The target is a CBS domain-containing protein from Neobacillus cucumis.

Target sequence: MTTVQDIMSKDVKVCTLHEPVTAAAKIMRDINCGSVPVCEDKKVVGMITDRDIVLNCVADEKNCSSIHCHEIMTSEVITCSPETDAHECARMMSENQIRRIPVVQNGELVGMCAIGDLATVDIHINEAGDALSHISQSLQ

Starting minibinder: SLTFEEVVAQVREIARQAGTMSDVFRDKNGNRVVALWLPLDDEHHLYLFRDDKETGRVLVQVFRHPKRYRQ

In silico complex, binder last:
Amino acid sequence: MTTVQDIMSKDVKVCTLHEPVTAAAKIMRDINCGSVPVCEDKKVVGMITDRDIVLNCVADEKNCSSIHCHEIMTSEVITCSPETDAHECARMMSENQIRRIPVVQNGELVGMCAIGDLATVDIHINEAGDALSHISQSLQ
Amino acid sequence: SLTFEEVVAQVREIARQAGTMSDVFRDKNGNRVVALWLPLDDEHHLYLFRDDKETGRVLVQVFRHPKRYRQ
Repeated sequence: MTTVQDIMSKDVKVCTLHEPVTAAAKIMRDINCGSVPVCEDKKVVGMITDRDIVLNCVADEKNCSSIHCHEIMTSEVITCSPETDAHECARMMSENQIRRIPVVQNGELVGMCAIGDLATVDIHINEAGDALSHISQSLQ
Repeated sequence: SLTFEEVVAQVREIARQAGTMSDVFRDKNGNRVVALWLPLDDEHHLYLFRDDKETGRVLVQVFRHPKRYRQ
């Protein structure tokens, strides 16, 4: 059994409540991700996505360097624990259509499990063409 | 067998037809991966197609889960 702790990233880049939204955007650019946890005293209190920034800052023609993370973040954060089975983490990603899940232990952020981490858990040799053909037939 | 580029093209078309998402990224080992989220009637599927340099093939991993009824 592979757990989230076995595959997660421990060096998690986060922003704080009162940092500007541009700080989150720079993290997204620097590590090539679409979401950043917002933390207070090591606790995850929200998530900011690139979509949040586009829809709630850029589209409203706001100055993203003057808007703080807490103003646009999503406070309903899906998290898991280090003991979470990696397949359960995959279920949470597919059910919620998300790519990154903060890992929380004793109320504190201890890691991040990303969809790329799942790609290394179980390696199966299957023909991609067959899978794609079956998917296309299912949609018709 | 399909190349990774051919797989990405087909995944993107499937995502467009299904009204869902796809994403291209690299895993921890630097292999290229394309993900396809594919919600069906009673299930959620997540397909990971990895351009595996060791085998020279695009490997497929699928996660299938029932949707939560009543929610």

All structures and outcomes here are predicted by computation, and none has been checked by experiment.

## Position 63

Binder F63, on strand 4, rests against the target's helical residues H87 and A90. Can you tell me how predicted binding shifts, if at all, with F63W?

It doesn't shift, so the starting design remains the baseline. The larger ring also reaches target A86, L118, V121 and I123, but contacts lost at binder H44 and V60 may offset that.

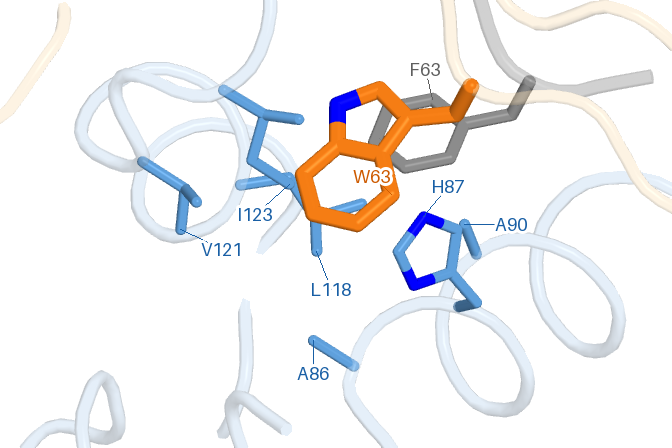
F63W beside target A86, H87, A90, L118, V121 and I123, with the old side chain gray, the new one orange and target residues blue. Here and below, any dashes link polar atoms that lie close in one sampled model; the text follows the consensus of the predictions, so the two can differ.

## Positions 44, 45 and 59

On binder strand 3, H44 lies against target S94 and E95, and H45 grazes S94. On strand 4, L59 skims target I123 through N126. What do H44F, H45K and L59I together do to predicted binding?

They weaken it, and the baseline stays. The mutant cannot be placed reliably on the target, so its contacts offer no explanation.

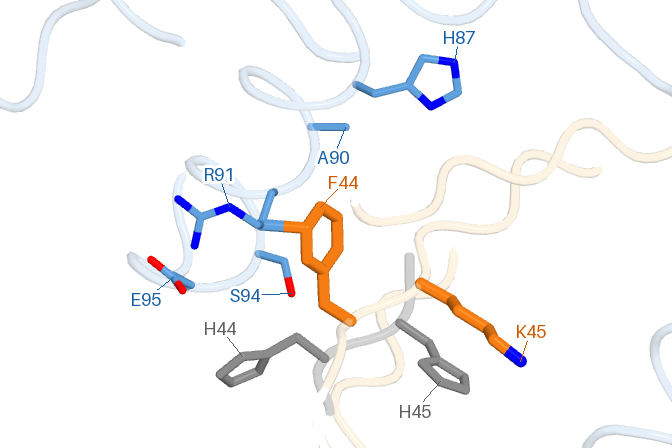
H44F and H45K near target H87, A90, R91, S94 and E95.

## Positions 35 and 59

Binder A35, on strand 2, only brushes target I115, as L59 does I123 through N126. What's the predicted outcome of A35G with L59G?

A reduction in binding, so neither is kept. The mutant's placement is uncertain. Glycine tends to destabilize strands, so these mutations may loosen the binder's sheet.

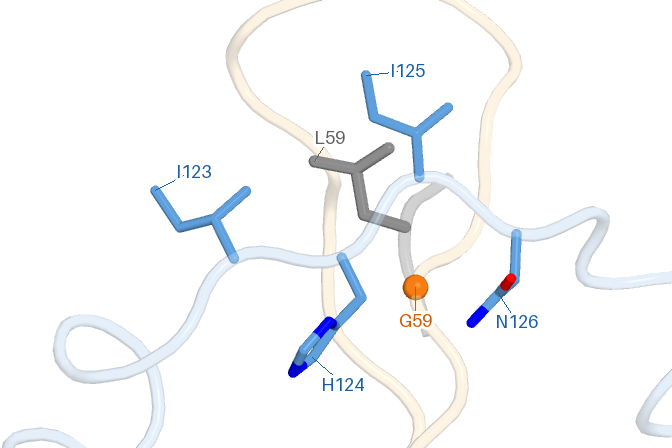
L59G, laid onto the earlier design's pose, beside target I123 through N126.

## Positions 10, 28 and 65

Binder Q10, on the helix, touches target L132. In the binder's loops, K28 forms a salt bridge with target D117 and a hydrogen bond to the I7 backbone, while H65 bonds to the backbone of target R91. Is the Q10F, K28Y, H65W mutant predicted to bind worse than the baseline?

No, it is equivalent, and the baseline stays. F10 still meets L132, and W65 covers target A90, R91 and S94, but Y28 gives up the salt bridge. Gains and losses may cancel.

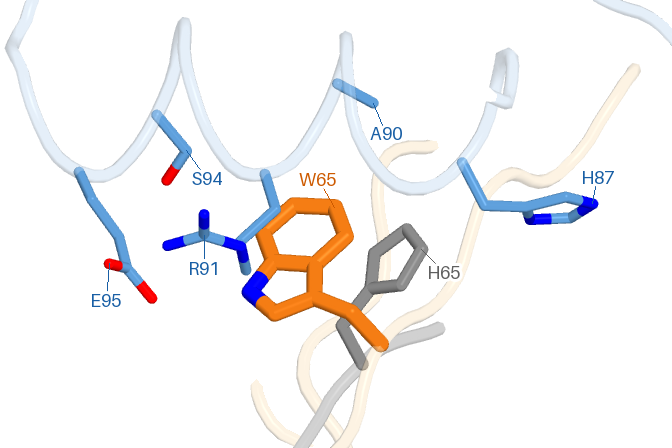
H65W near target H87, A90, R91, S94 and E95.

## Position 10

Binder Q10 leans on target L132. How would predicted binding shift if the binder took on Q10H alone?

It would probably not shift, and Q10 stays. Histidine keeps the L132 contact, suggesting that this spot accepts different side chains.

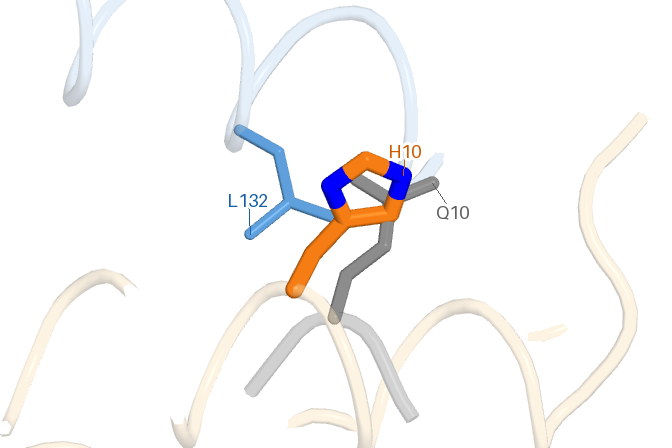
Q10H beside target L132.

## Positions 27, 59 and 63

Binder D27, on strand 1, grazes target G116 and A119. L59 skims target I123 through N126, and F63 sits on H87 and A90. Can you say how modelled binding shifts with D27F, L59I and F63K?

It shifts downward, and none is adopted. No dependable pose emerges. Lysine may fit poorly in the largely nonpolar site around position 63, though its effect isn't isolated.

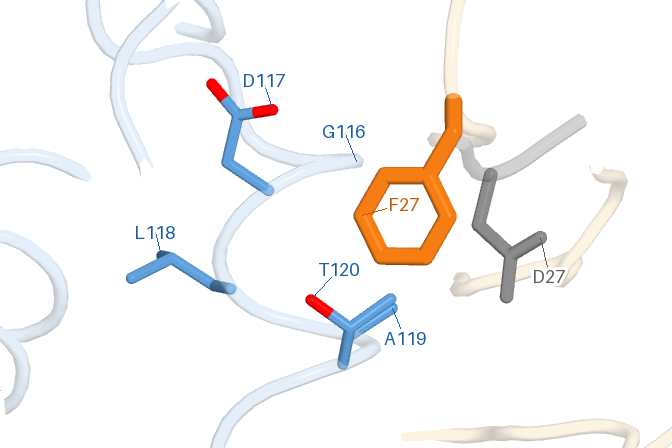
D27F, laid onto the earlier design's pose, near target G116 through T120.

## Positions 1 and 7

Binder S1 lightly touches target E127, and V7, on the helix, contacts target L132. What do S1I and V7L do to predicted binding?

Nothing notable; it holds steady, and the baseline stays. The mutant's pose is uncertain, however, so this says little about either site.

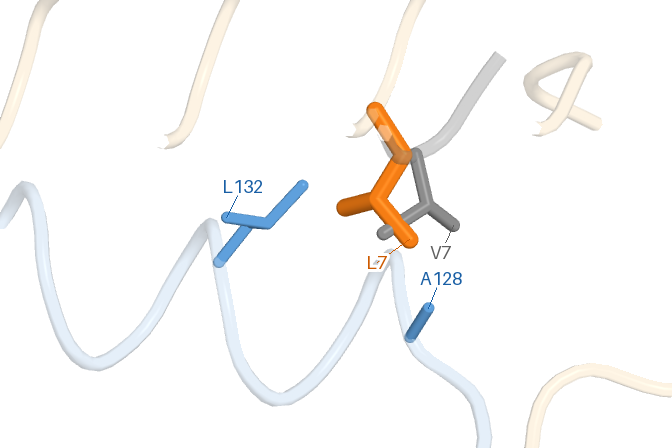
V7L near target A128 and L132.

## Positions 60, 63 and 68

On binder strand 4, V60 touches target A128 and A131, and F63 touches H87 and A90. Binder loop residue R68 forms a salt bridge with target E95 but lies near the like-charged R91. What's the predicted outcome of V60T, F63W and R68K?

An improvement in binding, making this the new baseline. T60 keeps A131 and pairs its backbone with target I125 and N126. W63 adds target A86, L118 and V121, while K68 makes no lasting contact. Since F63W alone is neutral, the gain may reflect better strand pairing, less repulsion from R91, or the combination.

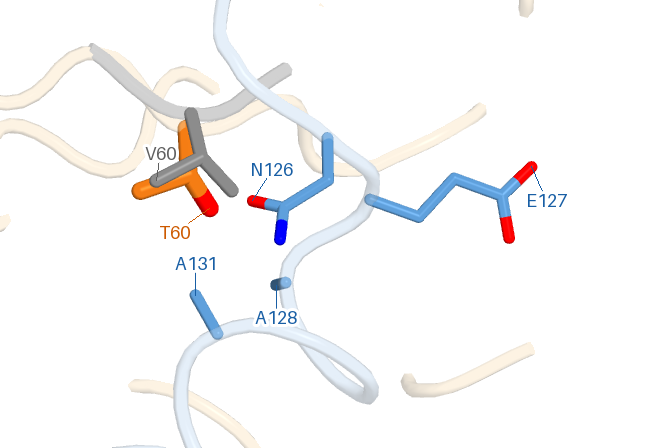
V60T beside target N126, E127, A128 and A131.

## Positions 37 and 64

Binder W37, on strand 2, hydrogen-bonds to the backbone of target M93 and contacts S94, Q97, R99 and I115. Binder loop residue R64 has no regular partner. Is the W37F, R64T mutant predicted to bind worse than the baseline?

No, it is better, and both mutations carry forward. F37 loses the hydrogen bond and settles against M93, S94 and I115, while T64 just reaches target H87. The smaller ring may seat better, though removing a positive charge could also help.

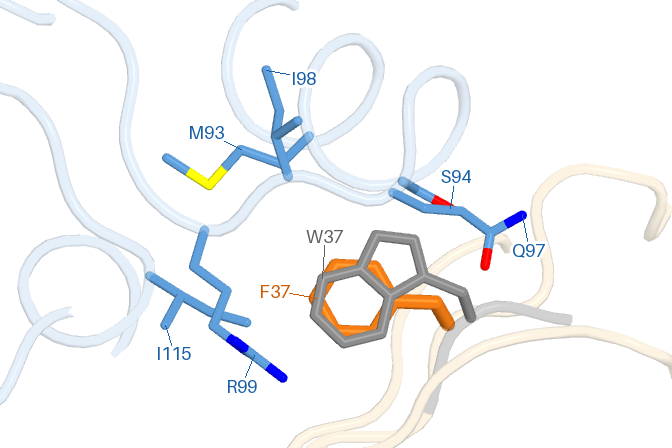
W37F among target M93, S94, Q97, I98, R99 and I115.

## Position 35

Binder A35 has only a glancing contact with target I115. How would predicted binding shift if the binder took on A35F?

It would probably strengthen, and this mutant becomes the baseline. F35 presses against target R99 and I115, and nearby binder F37 gains target I98. The ring likely fills space that alanine leaves empty, covering isoleucine and the nonpolar part of arginine.

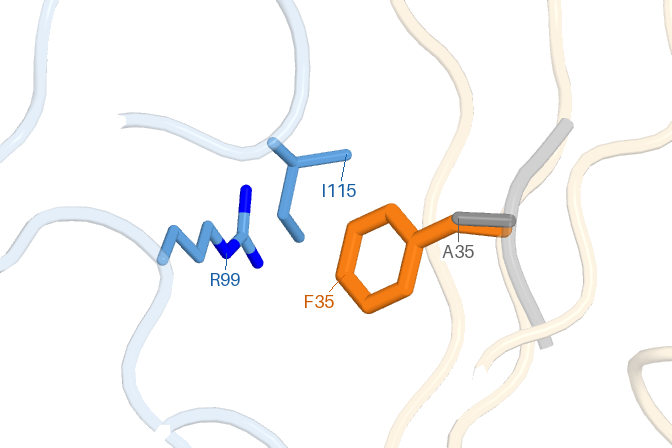
A35F beside target R99 and I115.

## Positions 40 and 59

Binder L40, on strand 2, touches target S138, while L59 brushes target I125 and N126. Could you tell me how computed binding shifts with L40H and L59W?

It shifts upward, and both join the baseline. H40 makes no consistent contact, while W59 lies against target N126 and E127. The broad ring covering the target's strand is the likelier cause, but neither mutation is tested alone.

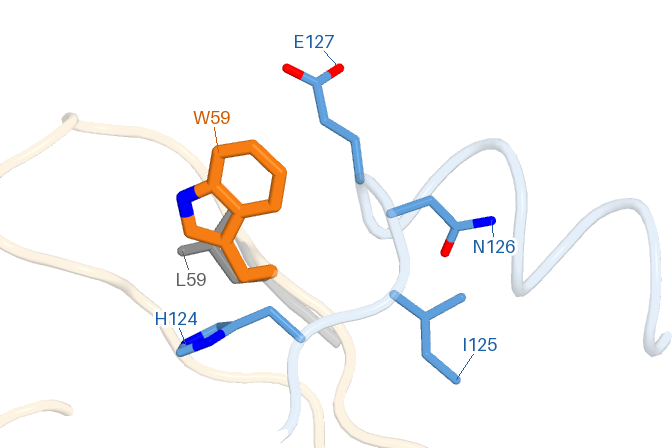
L59W beside target H124 through E127.

## Positions 48, 65 and 69

Binder L48, on strand 3, contacts target A119. Of the binder's loop residues, H65 now only grazes target R91, and Y69 has no steady partner. What do L48F, H65T and Y69D do to predicted binding?

They weaken it sharply, so the baseline stands. F48 spreads over target I115, L118 and A119, T65 meets H87 and R91, and D69 stays unengaged. Binder F25, F37 and P39 lose contacts, but this mutant alone cannot show which mutation is responsible.

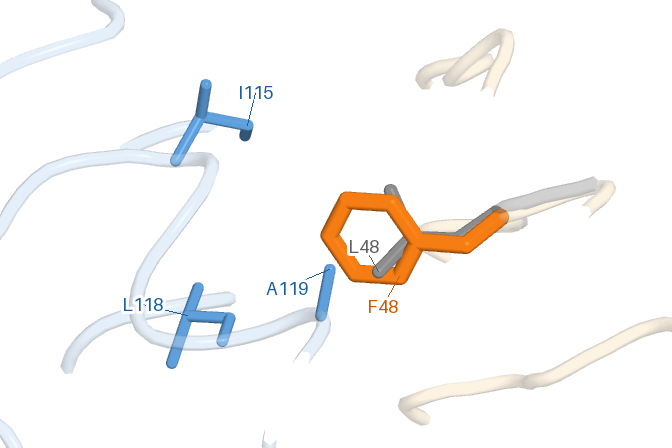
L48F beside target I115, L118 and A119.

## Positions 22, 40 and 67

Binder S22 on strand 1, H40 on strand 2 and K67 in a loop all lack stable contact with the target. What's the predicted outcome of S22T, H40L and K67F?

A reduction in binding, and all are dropped. L40 reaches target S138 and L139, while T22 and F67 find no partner. Binder P39 and H45 lose contacts with the target's helix, but the contacts give no clear cause.

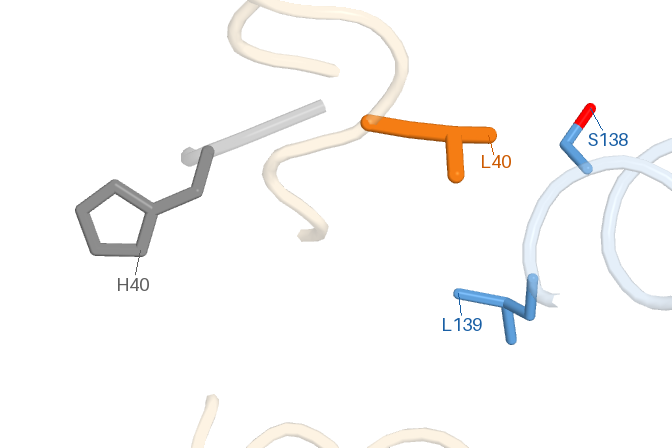
H40L near target S138 and L139, with the old binder laid onto the new pose.

## Positions 40 and 65

Binder H40 has no regular target partner, and H65 skims target R91. Is the H40L, H65T mutant predicted to bind worse than the baseline?

Yes, it is far worse, and neither is kept. L40 only brushes target S138 and L139, while T65 contacts H87 and R91. Suspicion falls on H65T, shared by both steep drops so far.

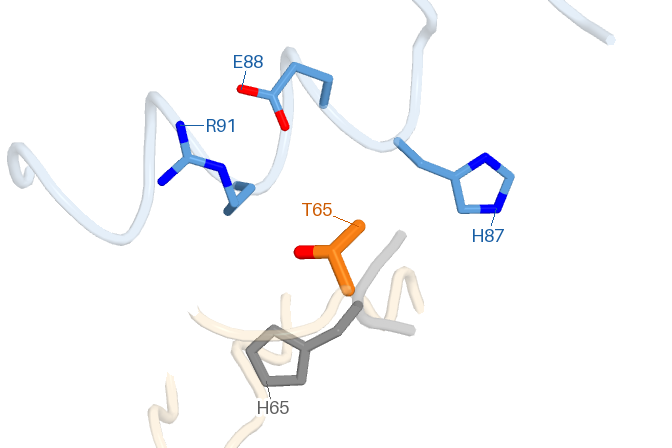
H65T near target H87, E88 and R91.

## Position 65

Binder H65 sits at the edge of target R91. How would predicted binding shift if the binder took on H65T by itself?

It would likely weaken greatly, so H65 stays. This mutation alone can account for the earlier steep drops. T65 touches target H87 and R91, so its own contacts don't explain the loss. Perhaps the short, branched side chain distorts a loop that accommodates histidine or, in an earlier mutant, tryptophan.

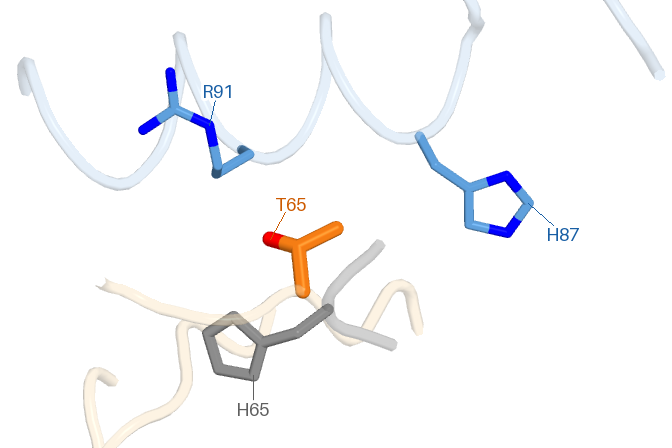
H65T beside target H87 and R91.

## Positions 40, 42 and 48

Binder H40 and loop residue D42 make no lasting target contact, and L48 touches target A119. Can you tell me how predicted binding shifts with H40L, D42G and L48F?

It shifts upward, giving a new baseline. L40 meets target S138 and L139, F48 covers I115, L118 and A119, and binder L46 gains target A90 and L118. G42 touches nothing consistently but may ease the loop's turn. Fuller nonpolar packing is a plausible reason, though credit can't be divided. The earlier losses involving H40L or L48F probably stem from their companion mutations.

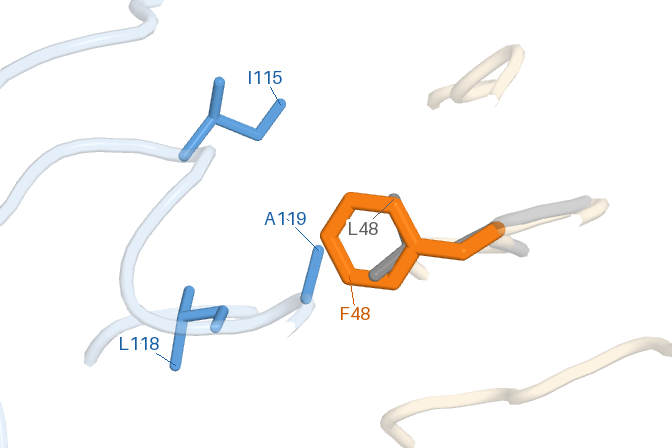
L48F against target I115, L118 and A119.

## Positions 10, 21 and 52

Binder Q10 touches target L132. On strand 1, M21 rests on target Q97 and R99, with a backbone hydrogen bond to Q97. On strand 3, D52 grazes target H124. What do Q10W, M21Q and D52S do to predicted binding?

Nothing notable; it holds steady, and the baseline stays. W10 adds target S133 and a hydrogen bond to S136. Q21 retains Q97 and hydrogen-bonds to R99, while S52 makes no steady contact. These bonds may do little more than replace bonds to water.

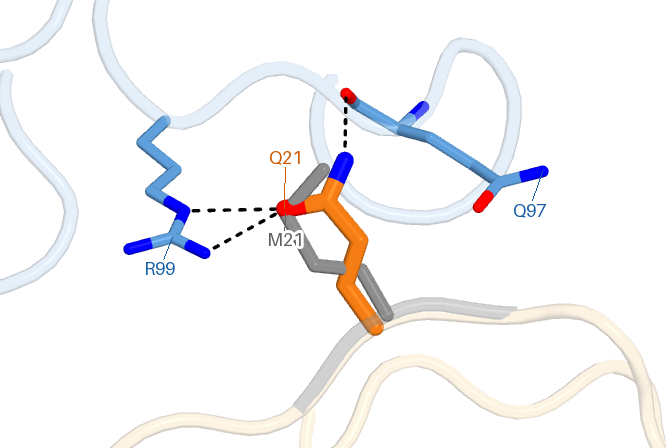
M21Q beside target Q97 and R99.

## What the predictions favor

The best design carries A35F, W37F, D42G, L48F, L59W, V60T, F63W, R64T and R68K. It is predicted to bind far better than the start, with a confidently modelled interface.

Final sequence: SLTFEEVVAQVREIARQAGTMSDVFRDKNGNRVVFLFLPLDGEHHLYFFRDDKETGRVWTQVWTHPKKYRQ

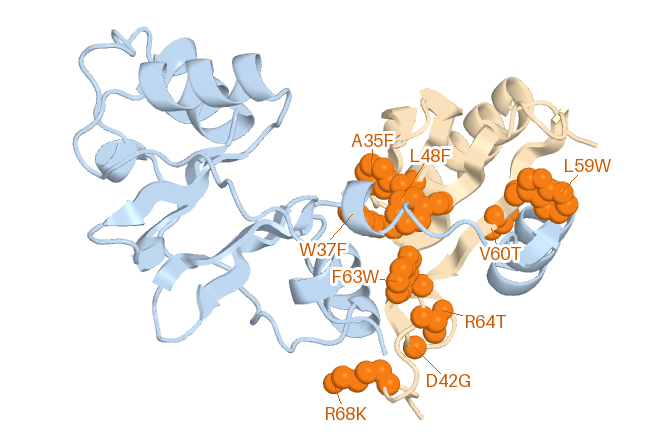
The whole final complex, with the target pale blue, the binder pale orange and side chains that differ from the start as orange spheres.

The predictions favor an aromatic binder sheet over the target's nonpolar patch. Binder F35, F37, L46 and F48 gather around target I115, and W63 spans A86, H87, A90, L118 and V121. Phenylalanine at 35 has the clearest support, as the only gain from a single mutation.

They also favor pairing binder strand 4 with target I125, N126 and A128 through the backbones of V58 and T60, with W59 alongside. Nonpolar binder V7, I14, L38, Y47 and F49 cover target L132 and I135, while binder D23 and R57 supply opposite charges for target R99 and E127. Position 10 appears tolerant.

Above all, the predictions favor keeping histidine over threonine at binder position 65, where it finally meets target H87, E88 and R91. With less certainty, since they are tested only in combinations, they argue against glycine at 35 and 59, lysine at 63, and replacing the histidines at 44 and 45.